Engineer: The target is 6-carboxy-5,6,7,8-tetrahydropterin synthase from Gammaproteobacteria: MYSIITKVTYEYAHRLMYHQGKCRHVHGHSGEVTVELTASVLNENGFVMDFNDIKTPLKQWINEHWDHAYLANRHDPLLPTLQANGMKIFIFDAEPSAEVMAAFLYWKINDFITRPEVRVKRVTVRETCTGSASYEPEHH

The starting binder is a nanobody, numbered sequentially along its chain: QVQLQESGGGLVQAGGSLRLSCVASGRTFNLKDMVWFRQAPGKERKFVAAIYLGATFYAESVKGRFTISRDNAKNTVHLQMNSLKPEDTAVYYCHSFDEVTKEDYWGKGTQVTVSS

Co-folded model of the target and the binder:
């Protein structure tokens, strides 16, 4: 089993509406996503996968949807005001916690994989105020 | 121990609908997510939809057509499949992961066949 790790950074704001502490208020992070990919065999060039074949589409997706965006629960009462003012928004159907963000990117990155030998092992989202969360749905 | 059992598969015409269920039994309190996968004959198993911490996630191929939902009181996850296409034909498996024991659980699968 072979593995590689790639990272993408972005700037975002969110809030966790039901949080009992500071994260209930709108706040921002310089976020970092770390993606671990594995393969059972290497390709003809001796790679799990070319880093740019994953990093480029991931970076493009993040730049389009999350970078400089407000990540929001769909029930967030701030949404009508932010939408009316043309703010960049990405909507989740639950709290946009680091854990939910990691799971979302895991399944999103899974759509970018074009080689059947390559799998997403783990996605980790790092936040400056809350630490990091990882999503790894399968271990065996 | 946890057991997962799928139901609700069958034969349906293209454009039709099916509702799959996955019932979890046993020591289910440590299960963090519930995931639907599908496997067509001769192909690798592929992600369909997941529910985790109240959030839902979909493969692009099913987004807008399939809806995953969870009934925590019954330890059941549903997959509502609308606007079915022949390419949706597969065995559908549910999966969950126990965060404490670090064990994966798989159902036996339920067949969905979409005729043209």
């Amino acid at each position: 089993m072979y593995s590689i790790i790639t990272k993408v950074t972005y700037e975002y704001a969110h809030r966790l509406m039901y949080h009992q502490g500071k994260c209930r208020h709108v706040h921002g992070h310089s976020g970092e996503v770390t993606v671990e990919l594995t393969a059972s065999v290497l390709n003809e060039n001796g790679f799990v996968m070319d880093f740019n074949d994953i990093k480029t589409p991931l970076k493009q997706w993040i730049n389009e949807h999350w970078d400089h965006a407000y990540l929001a629960n769909r029930h967030d009462p701030l949404l009508p005001t932010l939408q009316a003012n043309g703010m960049k928004i990405f909507i989740f159907d639950a709290e946009p916690s680091a854990e939910v963000m990691a799971a979302f990117l895991y399944w999103k990155i899974n759509d970018f994989i074009t080689r059947p030998e390559v799998r997403v092992k783990r996605v980790t989202v790092r936040e400056t105020c809350t630490g990091s969360a990882s999503y790894e749905p399968e271990h065996h | 121990q946890v057991q997962l059992q799928e139901s609700g598969g069958g034969l349906v015409q293209a454009g039709g609908s099916l509702r799959l269920s996955c019932v979890a039994s046993g020591r289910t309190f440590n299960l963090k997510d519930m995931v639907w996968f599908r496997q067509a004959p001769g192909k690798e198993r592929k992600f369909v939809a997941a529910i985790y911490l109240g959030a839902t996630f979909y493969a692009e191929s099913v987004k807008g057509r399939f809806t995953i939902s969870r009934d925590n009181a019954k330890n059941t996850v549903h997959l509502q499949m609308n606007s079915l296409k022949p390419e949706d034909t597969a065995v559908y498996y549910c999966h969950s992961f126990d965060e404490v024991t670090k064990e994966d659980y798989w159902g036996k699968g339920t067949q969905v066949t979409v005729s043209s």

Analyst: All structures and binding effects here are computed, and confirming them would take experiments.

Engineer: The first mutant is Y52F+L53G, in the binder's CDR2. Y52 rests against target E99, A103 and Y135, and L53 against target E99 and V100. How does it fare?

Analyst: The calculation strongly disfavors it and finds no reliable binding pose. Losing the tyrosine hydroxyl may matter, and glycine both removes packing and loosens the backbone, but the two effects can't be separated.

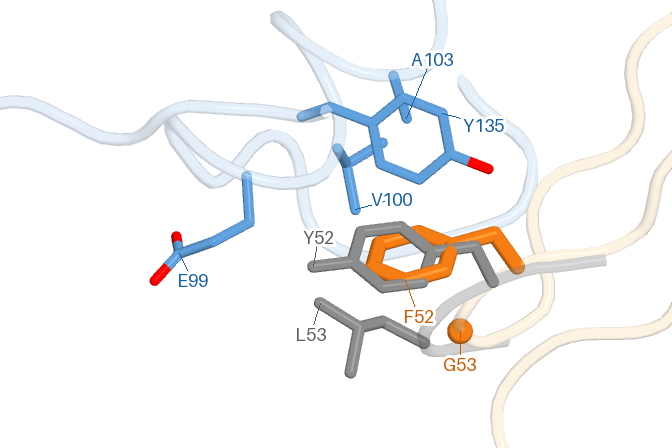
Y52F+L53G beside target E99, V100, A103 and Y135, with old side chains in gray, new ones in orange and target residues in blue. The close-ups each come from a single predicted structure, whose polar contacts are dashed; a bond that most other predictions lack is treated as absent in the text.

Engineer: What about D33S in CDR1? The aspartate hydrogen-bonds to target Y135.

Analyst: That replacement is disfavored, so the starting design remains the parent sequence. Serine also bonds to Y135, and the contacts don't explain the decline.

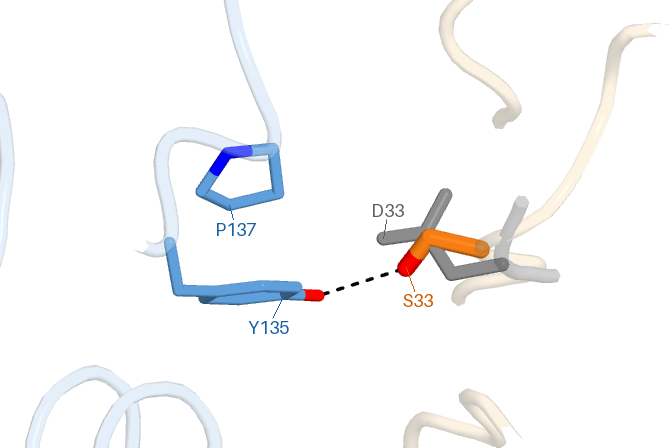
D33S with target Y135 and P137.

Engineer: In K32L+F97W, the CDR1 lysine has no lasting target contact, while the CDR3 phenylalanine lies against target H139. What happens?

Analyst: The pair is heavily disfavored, with no dependable pose. Tryptophan might be too bulky near H139, or leucine might disturb CDR1.

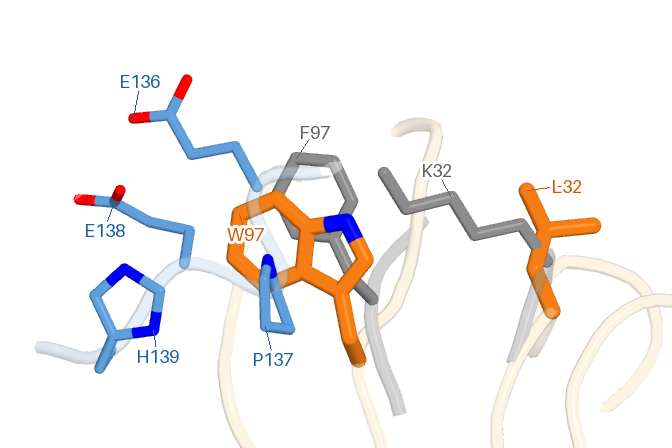
K32L+F97W with target E136, P137, E138 and H139.

Engineer: And H95K, where the CDR3 histidine only grazes target P137 and E138?

Analyst: The calculation is essentially indifferent, and the parent sequence keeps histidine. Lysine forms a hydrogen bond to the P137 backbone, but the cost of restraining a long, flexible side chain may cancel the benefit.

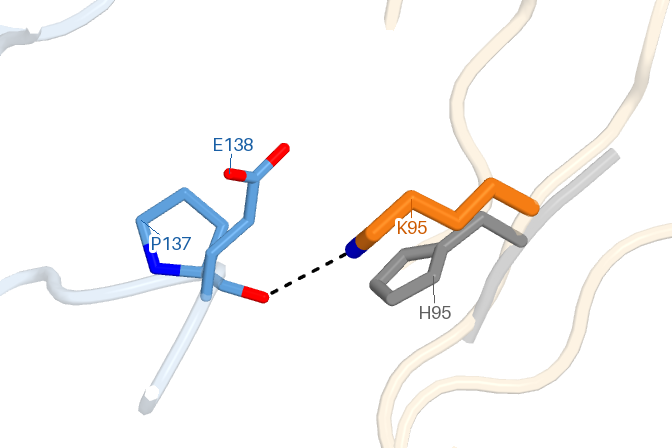
H95K beside target P137 and E138.

Engineer: Y52P+F57Y changes two CDR2 rings. Binder Y52 contacts target E99, A103 and Y135, and binder F57 sits on target A103, F104 and W107.

Analyst: This mutant is strongly disfavored and cannot be placed on the target with confidence. Proline removes a ring and constrains the backbone, while tyrosine brings a hydroxyl to a hydrophobic patch. Either could be responsible.

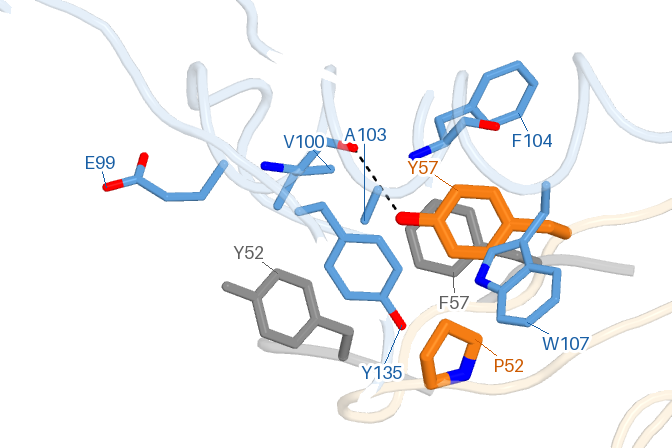
Y52P+F57Y with target E99, V100, A103, F104, W107 and Y135.

Engineer: How does F97L do, replacing the ring that touches target H139?

Analyst: It is favored by the calculation and becomes the parent sequence. Leucine touches both P137 and H139, and binder H95 now packs against target E138. Binder F37 loses its contact with target W107, and binder E60 its salt bridge to target K108. A smaller side chain may let CDR3 settle better against this target loop.

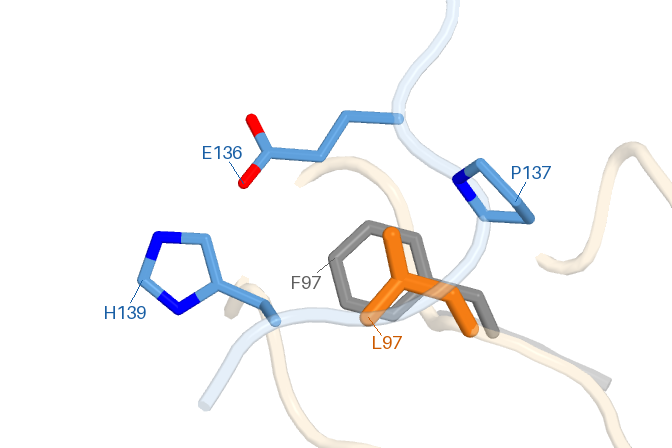
F97L beside target E136, P137 and H139.

Engineer: On that background, what does F57V do? The phenylalanine covers target A103, F104 and W107.

Analyst: The calculation disfavors it by a wide margin, and no convincing pose emerges. This single replacement shows that position 57 matters in its own right. Valine is hydrophobic too, but probably too short to cover that face of the target helix.

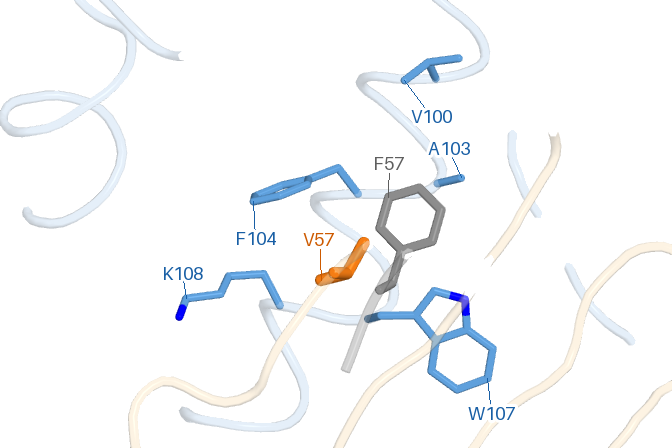
F57V with target V100, A103, F104, W107 and K108.

Engineer: Binder T56, in CDR2, hydrogen-bonds to target D93 through both its backbone and its side chain. What about T56K?

Analyst: It comes out disfavored. Lysine keeps the backbone bond and lies against D93, but the side-chain bond is gone, and no salt bridge to D93 replaces it. Binder E60 does regain its bridge to target K108. Threonine's short, well-placed hydroxyl seems to suit this aspartate better than a flexible positive charge.

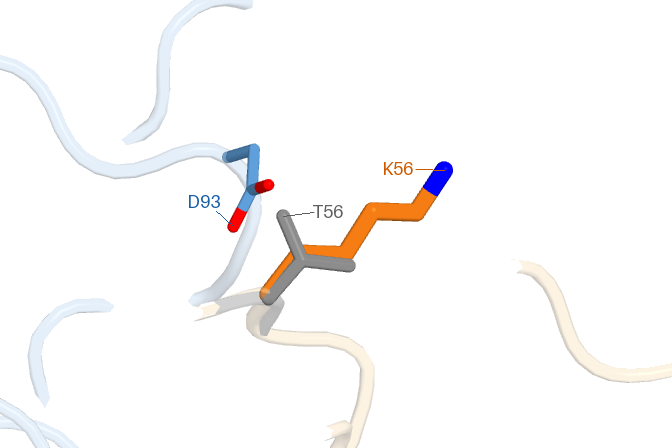
T56K beside target D93.

Engineer: Next is G54N+A59Q, also in CDR2. The glycine brushes target D93 and A94, and the alanine only just reaches target D111.

Analyst: Together they are strongly disfavored, leaving no trustworthy pose. Such light contacts don't account for that. Glycine may permit a loop shape that asparagine disturbs, though the glutamine could also be responsible.

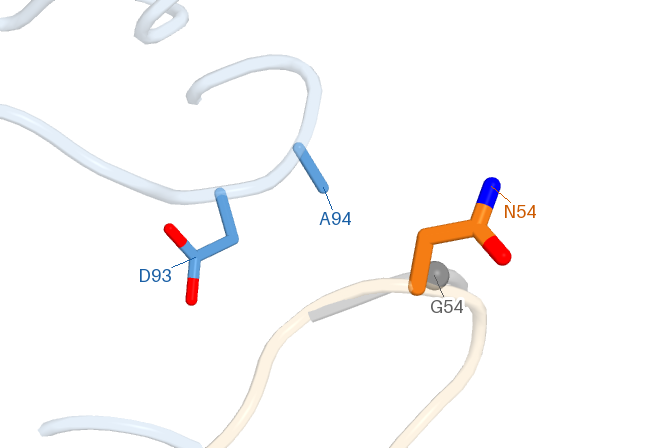
G54N with target D93 and A94.

Engineer: What of D33T+L97F? Binder D33 bonds to and packs against target Y135, and binder L97 touches target P137 and H139.

Analyst: The calculation sharply disfavors it. Threonine keeps the hydrogen bond, and phenylalanine touches P137, E138 and H139. However, binder L53 loses target E99, binder H95 loses target E138, and binder D104 loses its bond to the H139 backbone. Undoing F97L probably explains part of the decline, and threonine may add to it.

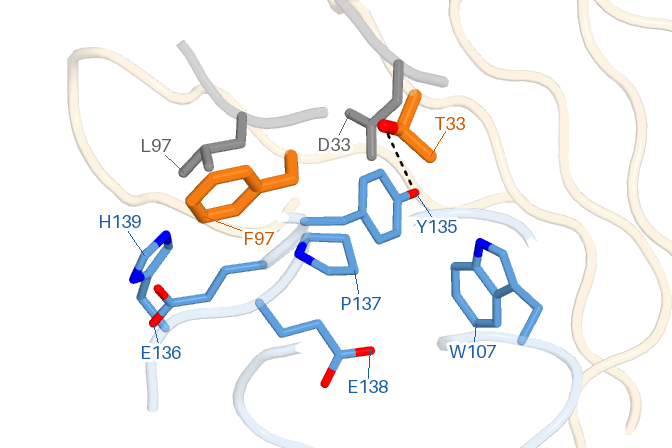
D33T+L97F with target W107, Y135, E136, P137, E138 and H139.

Engineer: F29S+D33S puts two serines in CDR1. F29 makes no regular target contact, and D33 has its bond and packing with target Y135.

Analyst: This pair is favored, and both replacements join L97 in the parent sequence. S33 keeps both interactions with Y135, while S29 still has no regular contact. Binder F37 takes over from binder W106 against target E138. D33S alone is disfavored in the starting design, so the difference may lie in F29S, the L97 background or their combination. The contacts don't settle which.

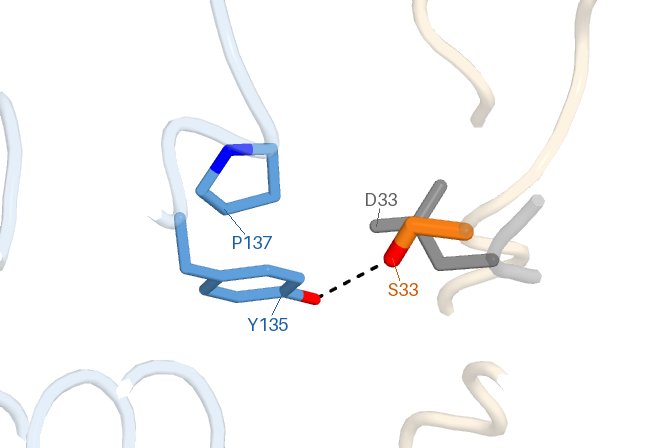
D33S beside target Y135 and P137.

Engineer: How about V35L+Y52R? Binder V35 meets target W107, and binder Y52 lies among target E99, A103 and Y135.

Analyst: It is heavily disfavored, without a credible bound arrangement. Arginine could in principle pair with E99, but it may fill the ring's space poorly. The larger leucine may also crowd W107.

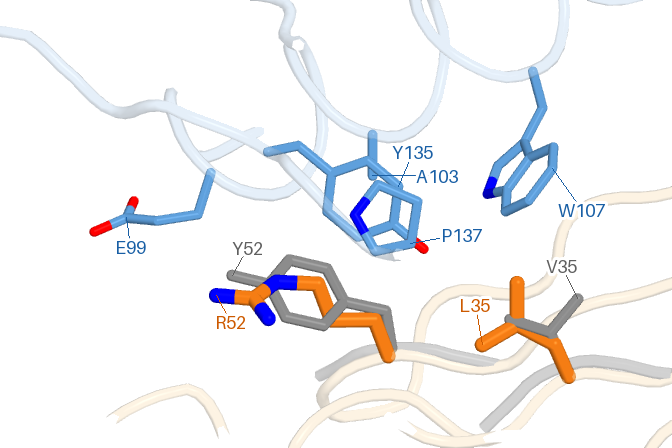
V35L+Y52R laid onto the parent sequence's pose, with target E99, A103, W107, Y135 and P137.

Engineer: And N30G, at a CDR1 position with no persistent target contact?

Analyst: The calculation rates it about level with the parent sequence, which keeps asparagine. Glycine makes no persistent contact either, so this side chain probably contributes little to the interface.

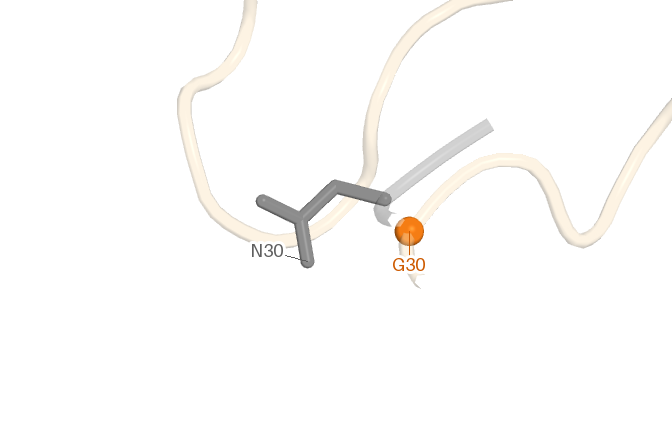
N30G, with no target residue near enough to be drawn.

Engineer: Consider S33T+D104I. Binder S33 bonds to target Y135, and binder D104, in CDR3, bonds to the backbone of target H139. Each also packs against its partner.

Analyst: That mutant is disfavored. Threonine keeps the Y135 interactions and adds contact with target P137, while binder F37 shifts from target E138 to W107. Isoleucine still touches H139, but its side chain cannot hydrogen-bond. The lost bond is a plausible cause, although threonine's extra methyl could contribute.

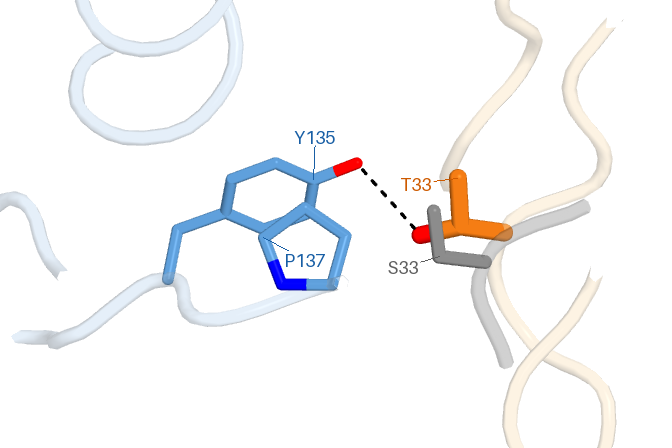
S33T with target Y135 and P137.

Engineer: What does L97G+D104N give? Binder L97 now rests on target P137, and binder D104 touches target H139 and bonds to its backbone.

Analyst: The calculation favors it, so both replacements enter the parent sequence. Glycine only skims P137 and H139, and asparagine preserves the bond and packing with H139. Binder D98 gains a backbone hydrogen bond to H139, while binder F37 loses target E138. Removing the leucine side chain may let CDR3 fit around H139, and removing a negative charge may help near E138. Neither replacement can be credited alone.

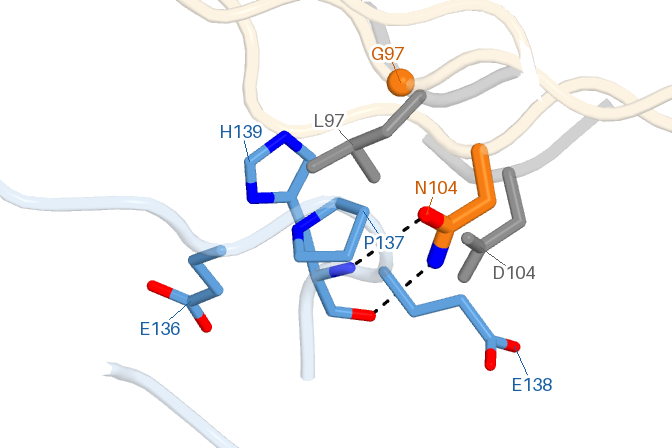
L97G+D104N with target E136, P137, E138 and H139.

Engineer: In S33V+F57W, the binder's serine bonds to and touches target Y135, and its phenylalanine sits on target A103, F104 and W107. How does that come out?

Analyst: It is strongly disfavored, and its position on the target is uncertain. Valine has no hydroxyl to offer Y135, and tryptophan may overfill the space on the helix.

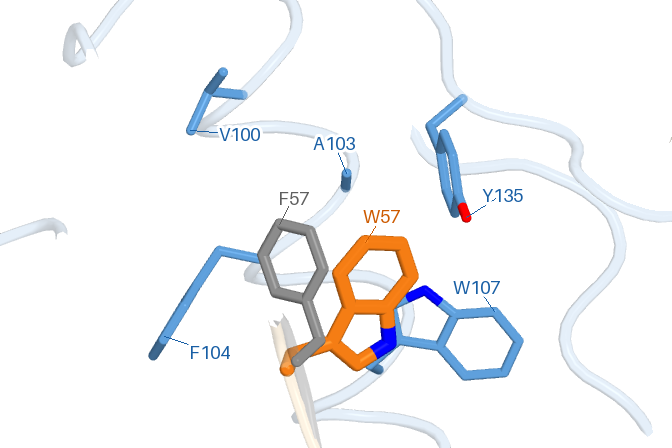
F57W laid onto the parent sequence's pose, with target V100, A103, F104, W107 and Y135.

Engineer: What about Y52W alone, replacing the tyrosine that contacts target E99, A103 and Y135?

Analyst: The calculation disfavors it severely and yields no reliable pose. Being aromatic is evidently not enough here. The site seems to need tyrosine's size, its hydroxyl or both.

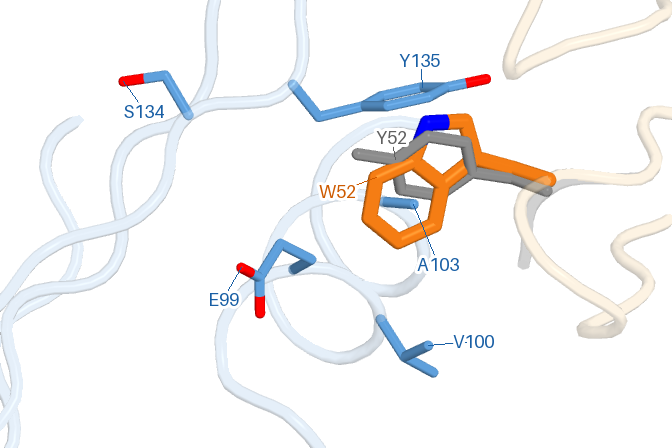
Y52W laid onto the parent sequence's pose, with target E99, V100, A103, S134 and Y135.

Engineer: Which design is best overall?

Analyst: The one carrying F29S+D33S+F97G+D104N, which the calculation strongly favors over the start and whose interface is predicted with confidence: QVQLQESGGGLVQAGGSLRLSCVASGRTSNLKSMVWFRQAPGKERKFVAAIYLGATFYAESVKGRFTISRDNAKNTVHLQMNSLKPEDTAVYYCHSGDEVTKENYWGKGTQVTVSS

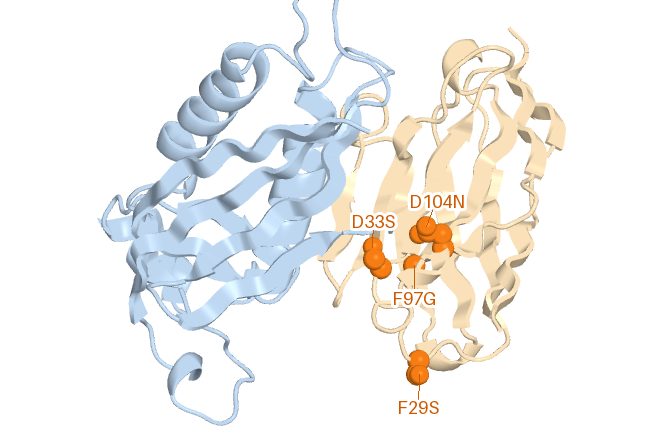
The whole final complex, with the target in pale blue, the binder in pale orange and side chains that differ from the start as orange spheres.

Engineer: So what does this target want from a binder?

Analyst: The predictions favor closely fitted packing on the target helix that carries E99, V100, A103, F104 and W107. Binder Y52 and F57 are central, with L53 and A55 covering target V100, and V35, F47 and A50 surrounding target W107. Every mutant that changes either central ring is strongly disfavored, though only Y52W and F57V isolate the effect.

Around that core, they favor short polar side chains on the binder: T56 for target D93, serine or aspartate at 33 for target Y135, depending on background, and asparagine or aspartate at 104 for the backbone of target H139. At binder position 97, leucine is preferred to phenylalanine, and glycine paired with N104 does better still.

The calculation argues against resizing the central rings or putting lysine at 56. Less certainly, since the evidence comes from paired replacements, it also argues against threonine or valine at 33, disturbing G54 or A59, and giving up the hydrogen bond at 104.